User: The target is a TOBE domain-containing protein from Eubacteriales: MKLSARNKFIGKVTDVTRGAVNGIVKIELSNGQHITSSITLEAIDDLDITVGKEVTAIIKSTSVLIGRGQLTLSARNKLSGTIIDINRGAVNAIVKVELPSNVVISSSITLEAVDELDLTVGTEVTAVVKASEVLIMA

The starting minibinder is: MTLEEFKALINGAPESEVSGLFREFRRSVNPYESGFQILHRFYAKIKKYVTPAQMELILDYIDEHDDPDFHQ

The two are predicted to dock like this:
Amino acid sequence: MKLSARNKFIGKVTDVTRGAVNGIVKIELSNGQHITSSITLEAIDDLDITVGKEVTAIIKSTSVLIGRGQLTLSARNKLSGTIIDINRGAVNAIVKVELPSNVVISSSITLEAVDELDLTVGTEVTAVVKASEVLIMA
Amino acid sequence: MTLEEFKALINGAPESEVSGLFREFRRSVNPYESGFQILHRFYAKIKKYVTPAQMELILDYIDEHDDPDFHQ
């Protein structure tokens, strides 16, 4: 049986900022944290994404990076948490990071990365996701 | 395969055909974009032709096949 590594977060749209080609959609999760997605203006219009709308954010576990310490990155989503599980496969590990109020985000990284970052249960980390890697389903 | 052809083929397609149809659509749009990038770009246009069950199958395909190293 293959475990799913997909993250699904139900949230409410709190901001839509329109640029020239893309818009930035901010989604408030149940724990009060926000996830930002970058999608085209056409998608915003076609999906009728407006403030107050309930949506689902889909993030592949392989799109979630794990960092330790001070991070200086352009990624819009930096979610601090604590590792609560590391499930080692043959090549990759699924690392579960607990965010505030027991919200969990899963990251799929190589076993080598787990060792290089010295990740264990209890390690404080930052889960990092580019806004362009967040799919909004409405 | 065009977007309109994909819409026609996926609408009512049996579950066994769903991942193959999406794969061919993805490859026709741009073989260098990941399945996730294609879905992200086209989701709004195809969502009414794809049942929730079919969407889960597309997402399963993406989970399995989007890693550039998956098919090295």

Expert: All structures and binding outcomes here are computed by a model, not measured.

User: What does S19K do to the binder?

Expert: S19K is predicted to bind more tightly and becomes the parent. Position 19, in helix 2, makes no lasting contact with the target as either serine or lysine. Elsewhere, the binder's D67 gains a salt bridge to target K60 and a hydrogen bond to target T62, so any benefit appears indirect.

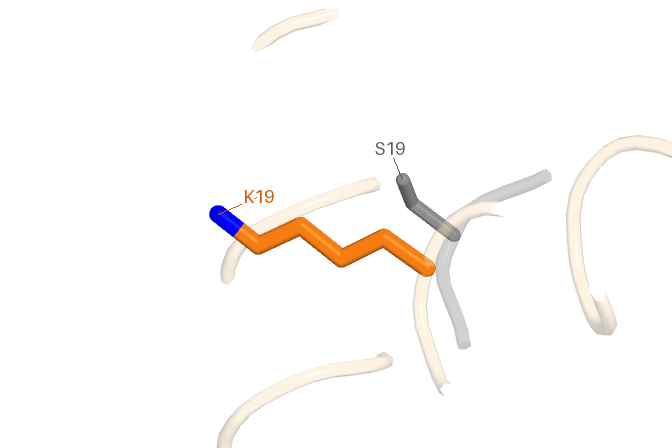
S19K, with no target residue near enough to draw; in the close-ups, old side chains are gray, new ones orange and target residues blue. In every panel, a dashed line is a polar contact in that particular model; the discussion ignores those that don't recur across predictions.

User: What about F36Y?

Expert: The calculation disfavors F36Y. In helix 3, F36 rests against target K60, E133 and L135. Tyrosine keeps that packing and adds hydrogen bonds to the backbone of target I58, E133 and L135, but the binder's D67 loses its hold on target K60 and T62. Accommodating the hydroxyl may cost more than its bonds return.

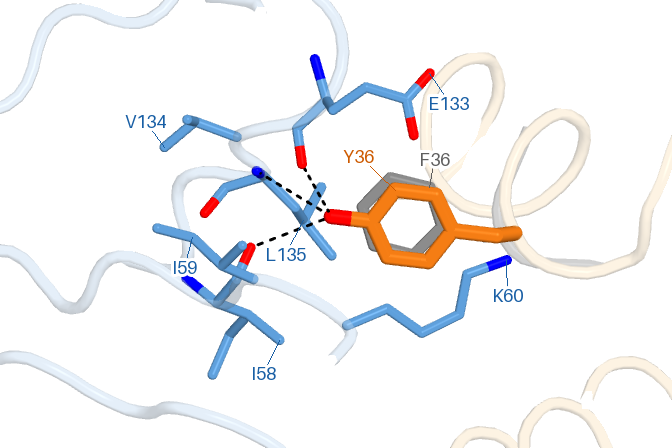
F36Y among target I58, K60, E133 and L135.

User: How does D63A+D67E+F70H fare?

Expert: This mutant is predicted to bind more weakly. D63, in helix 4, has a salt bridge to target R6, whereas alanine only grazes target K2 and S4. In the following loop, E67 keeps none of D67's contacts with target K60 and T62, and H70 gives up F70's packing on target T62 and N92. The binder's K45 also parts from target D46. No single change can be blamed.

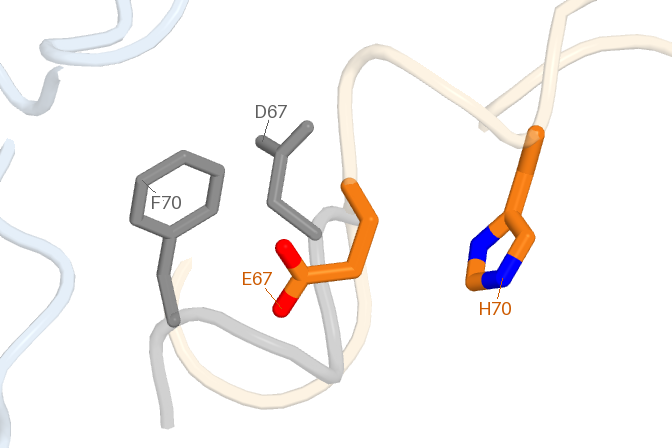
F70H and D67E, with the old binder laid onto the new pose and no target residue close enough to draw.

User: And H40K+H71N?

Expert: The pair is favored by the calculation and is carried forward. In helix 3, H40 packs against target I39 and L135 and hydrogen-bonds to the backbone of target S132 and V134. K40 instead bonds to the backbone of target S38 and S132 while lying along V134 and L135, and the binder's Q37 gains hydrogen bonds to target S132 and E133. In the tail, N71 drops a faint contact with target L3. Lysine's long, amine-tipped chain suits backbone carbonyls, though this mutant cannot separate the two changes.

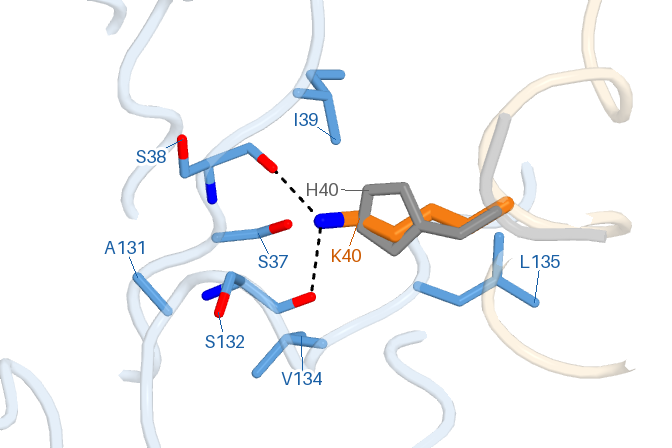
H40K beside target S38, I39, S132, V134 and L135.

User: What happens with K45E+D66V?

Expert: Predicted binding is much weaker. K45, in helix 3, forms salt bridges with target E42 and D46, and D66, in helix 4, forms one with target K60. Neither replacement holds a contact, and the binder's M55 and D67 slip from target M137 and T62. Putting glutamate near an acidic patch and removing a partner for lysine could both contribute.

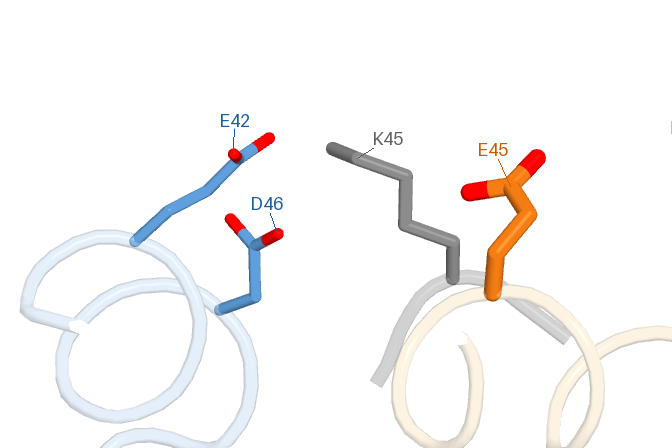
K45E near target E42 and D46.

User: What is the result for L59Q?

Expert: L59Q is disfavored. L59, in helix 4, packs against target R6 and M137; glutamine does too, adding a hydrogen bond to R6. The binder's loop contacts shift, however, with D69 reaching target V91 and N92 as D67 leaves target K60 and T62. A nonpolar side chain may be the better neighbor for the target's methionine.

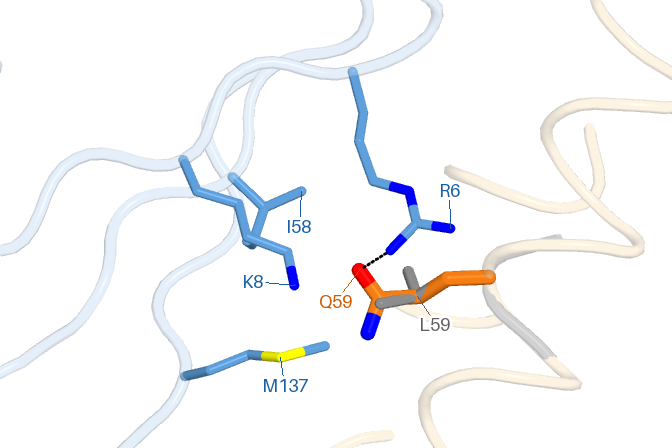
L59Q with target R6, K8, I58 and M137.

User: How about A44L?

Expert: The calculation strongly disfavors A44L. The small A44, in helix 3, sits against A43 and L47 of a target helix. With leucine, the model cannot place the binder reliably, so new contacts cannot be read. A branched, nonpolar side chain may fit poorly so near the target's acidic E42 and D46.

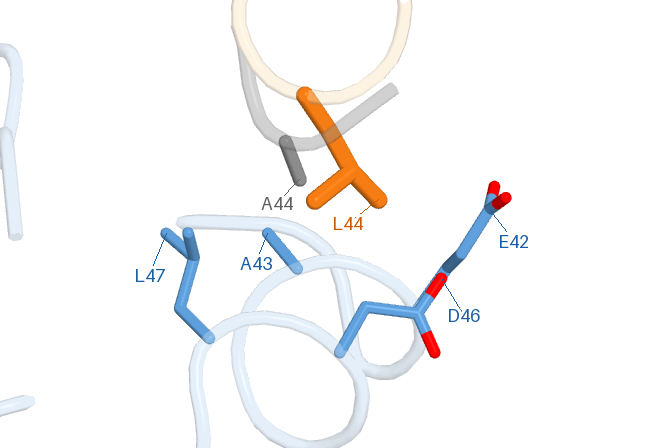
A44L facing target E42, A43, D46 and L47.

User: And A44H, at the same position?

Expert: A44H is predicted to bind more tightly, making it the new parent. Histidine keeps alanine's contacts with target A43 and L47, extends to target E42 and D46, and hydrogen-bonds to D46. The gain comes even though the binder's K45 loses its salt bridge to target D46 and its Y43 leaves target L135. So there is room for a larger residue, and a flat ring with a hydrogen-bond donor seems to match this partly acidic surface better than leucine does.

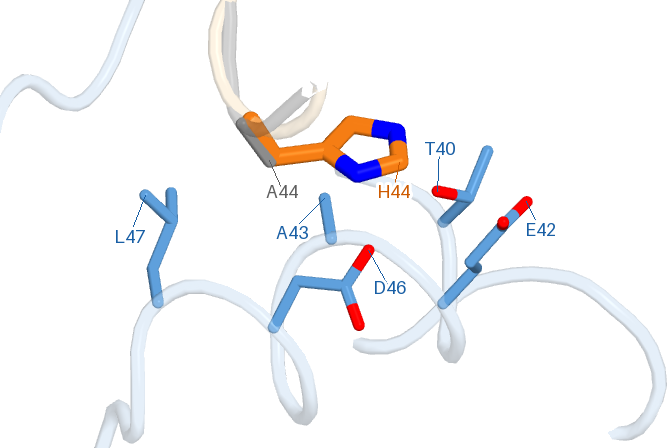
A44H alongside target E42, A43, D46 and L47.

User: What does F36L+K40M+F70Q give?

Expert: It is heavily disfavored. In the parent, F36 covers target I58, K60, E133 and L135, K40 bonds to the backbone of target S38 and S132, and F70 rests on target T62, N92, S108 and I109. The mutant removes both rings and the amine, and has no dependable predicted arrangement, leaving each change's share unknown.

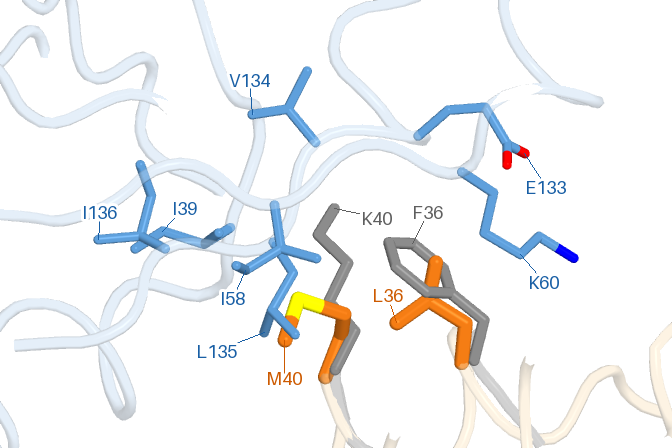
K40M and F36L, laid onto the earlier design's pose, near target I58, K60, E133, V134 and L135.

User: What about N71W?

Expert: Predicted binding is essentially unchanged, and the parent keeps N71. This tail asparagine merely brushes target K2. Tryptophan packs against target K2, A5 and I94 and makes a backbone hydrogen bond to K2, but the contacts do not explain why this brings no gain.

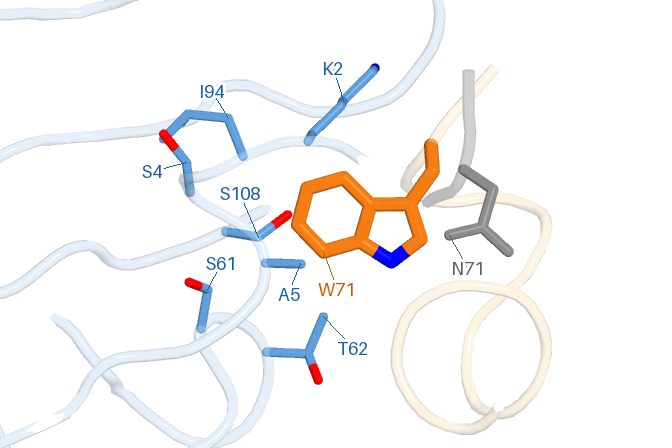
N71W near target K2, A5 and I94.

User: How does F42Y+M55E+Q72L compare?

Expert: The calculation favors it, and all three changes pass into the parent. Position 42, in helix 3, has no stable target contact before or after. In helix 4, E55 packs against target M137 as M55 does. At the binder's end, L72 settles on target I94, where Q72 has no lasting partner, and the binder's L59 also reaches target I58. The added nonpolar packing is a plausible cause, but no change is isolated.

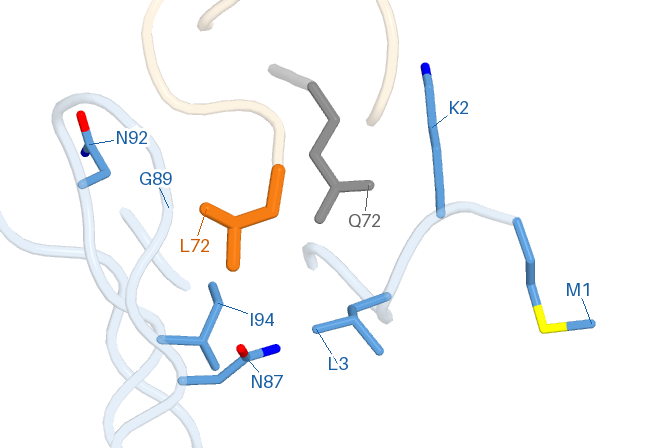
Q72L with target I94 and nearby K2, L3, N87 and N92.

User: What comes of Y43W+D67Y?

Expert: This mutant is predicted to bind far more weakly. Y43, in helix 3, packs against target L47 and M137 and hydrogen-bonds to the backbone of target A138. Tryptophan keeps the packing without the bond. Y67 loses D67's links to target K60 and T62, while the binder's F70 leaves target T62 and T110 and its L59 leaves target I58. Either lost polar anchor could matter.

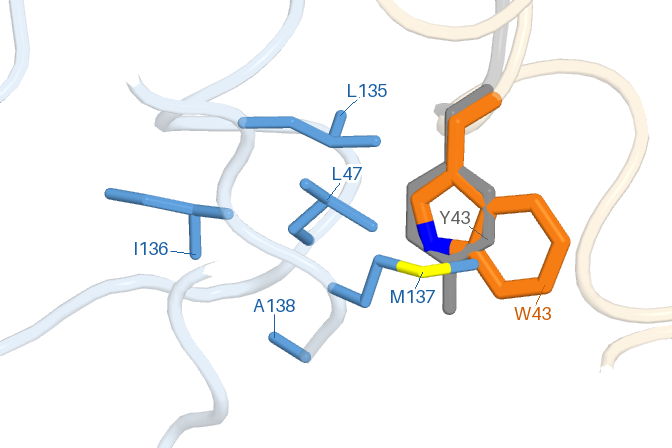
Y43W beside target L47, M137 and A138.

User: And K40N?

Expert: K40N is strongly disfavored. Asparagine retains the backbone hydrogen bond to target S132 and the packing on L135, but misses target S38 and V134. The binder's Q37 also loses its bond to target S132. A short, neutral side chain apparently cannot span the site as lysine does.

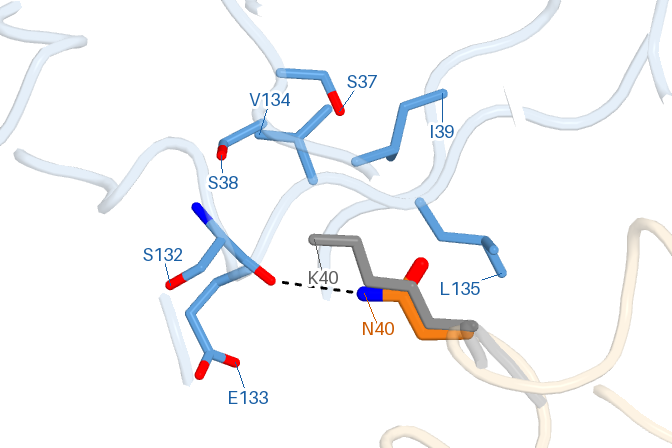
K40N among target S38, S132, V134 and L135.

User: What is predicted for I62W+N71Q+L72W?

Expert: Much weaker binding is predicted. I62, in helix 4, only skims target K60, whereas tryptophan presses against target R6, I58 and K60. Position 71 stays unengaged, and W72 loses L72's contact with target I94. The binder's F36, Q37 and K40 lose contacts with target I58, S132 and V134, respectively. The bulk at 62 may displace helix 3, though the tail changes could contribute.

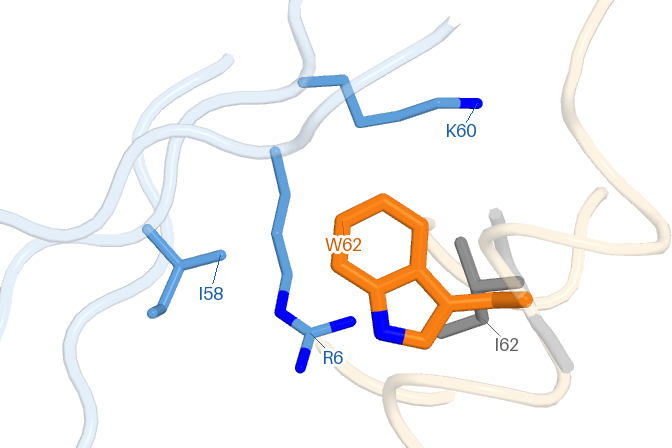
I62W against target R6, I58 and K60.

User: How does Y43L do?

Expert: The calculation disfavors Y43L by a wide margin. Leucine still touches target M137, but loses tyrosine's packing on target L47 and its bond to the A138 backbone. The binder's F36, Q37 and K40 shed contacts too. Since tryptophan also lacks that bond, the site probably wants both the ring's reach and its hydroxyl.

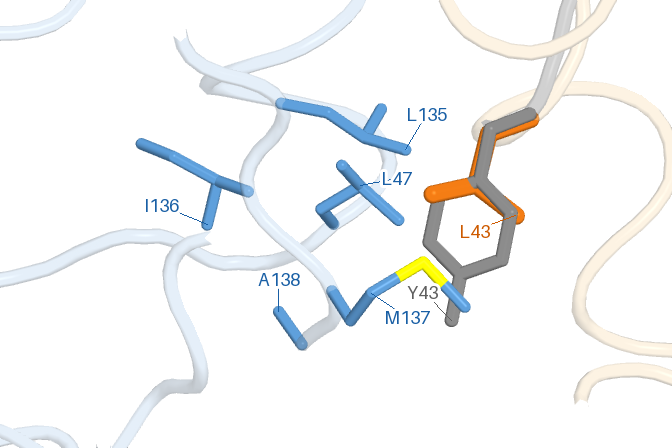
Y43L near target L47, M137 and A138.

User: What about K40Q?

Expert: K40Q is predicted to bind much more weakly. Like asparagine, glutamine keeps target S132 and L135 but misses S38 and V134. The binder's F36, Q37 and D67 also lose contacts with target E133, S132 and K60, respectively. A longer amide is no substitute, which suggests that lysine's full reach, its charge or both are needed.

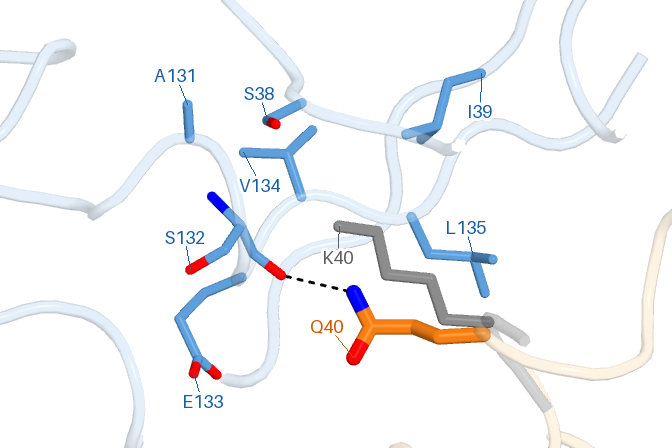
K40Q with target S38, S132, V134 and L135.

User: And H44F+L59S?

Expert: The pair is sharply disfavored. Phenylalanine cannot make H44's hydrogen bond to target D46, and serine is small and polar where L59 packs against target R6, I58 and M137. The model finds no trustworthy placement for this mutant. That is consistent with the leucine result at 44 and the glutamine result at 59, but either change could be responsible.

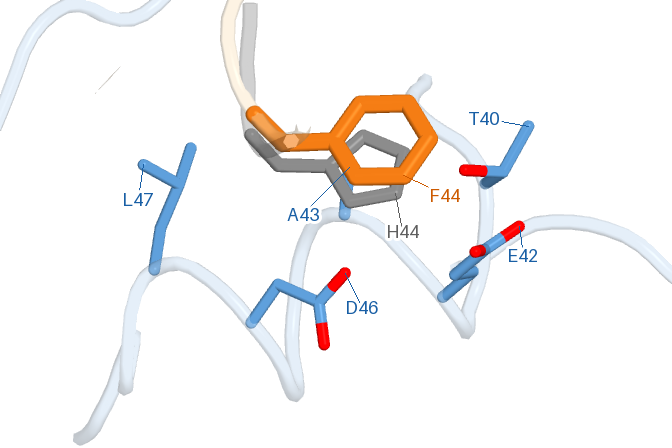
H44F facing target E42, A43, D46 and L47.

User: What does Q37R+L39V+K40Q do?

Expert: Predicted binding weakens greatly. All three lie in helix 3. R37 loses Q37's hydrogen bonds to target S132 and E133, V39 keeps L39's contact with target L135, and Q40 again misses target S38 and V134. The binder's D67 and F70 also leave target T62. K40Q is strongly disfavored alone, so this says little about the other two changes.

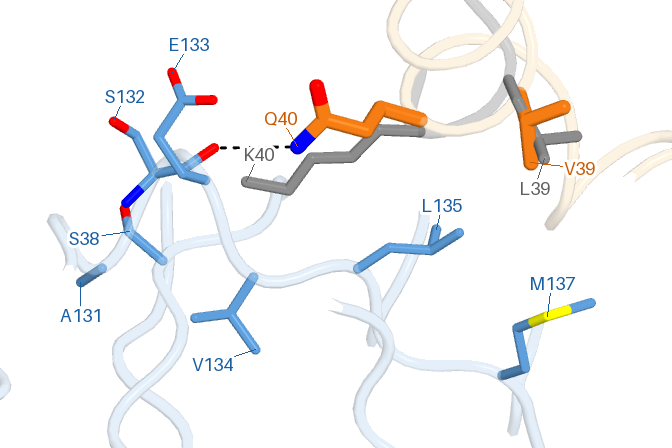
K40Q and L39V near target S38, S132, V134 and L135.

User: How does D66E fare?

Expert: D66E is disfavored by the calculation. Glutamate preserves the salt bridge from helix 4 to target K60, and the binder's P68 and D69 gain contacts around target G89 to V91. However, the binder's D67 loses its polar links to target K60 and T62, and its K40 loses the bond to target S132. The extra length may shift the neighboring loop.

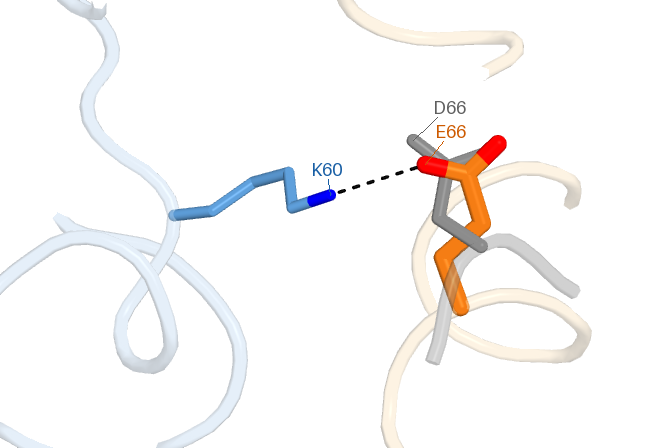
D66E with target K60.

User: Which design is best overall, and what does this target want?

Expert: The best carries S19K+H40K+F42Y+A44H+M55E+H71N+Q72L. It is predicted to bind far more tightly than the start, with a confidently modelled interface.

Its sequence is: MTLEEFKALINGAPESEVKGLFREFRRSVNPYESGFQILKRYYHKIKKYVTPAQEELILDYIDEHDDPDFNL

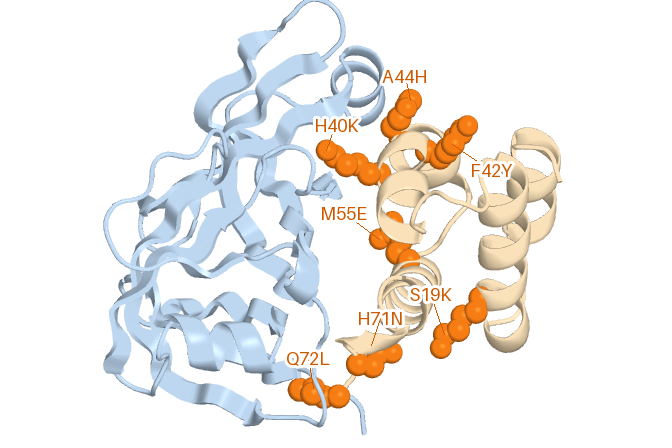
The whole final complex, with the target pale blue, the binder pale orange and side chains that differ from the start as orange spheres.

On the binder's helix 3, the predictions favor phenylalanine at 36 and leucine at 39 over target L135, and lysine at 40 reaching the backbone of target S38 and S132, supported by Q37. They favor tyrosine at 43, which joins packing on target L47 and M137 with a bond to A138, and histidine at 44, bonding to target D46.

On helix 4 and beyond, the favored pattern has the binder's L59 on target I58 and M137, with acids facing the target's basic residues: E56, D60 and D63 toward target R6, E56 also toward K8, and D66 and D67 toward target K60. The binder's F70 and L72 add packing around target T62, N92 and I94, though their separate contributions are unknown.

The predictions argue against amides at binder position 40, leucine at 43 or 44, polar residues at 59, and even the modest changes F36Y and D66E. They favor keeping the existing network intact, since several disfavored mutants add a hydrogen bond or packing in one place while pulling the binder's D67 or helix 3 from its partners.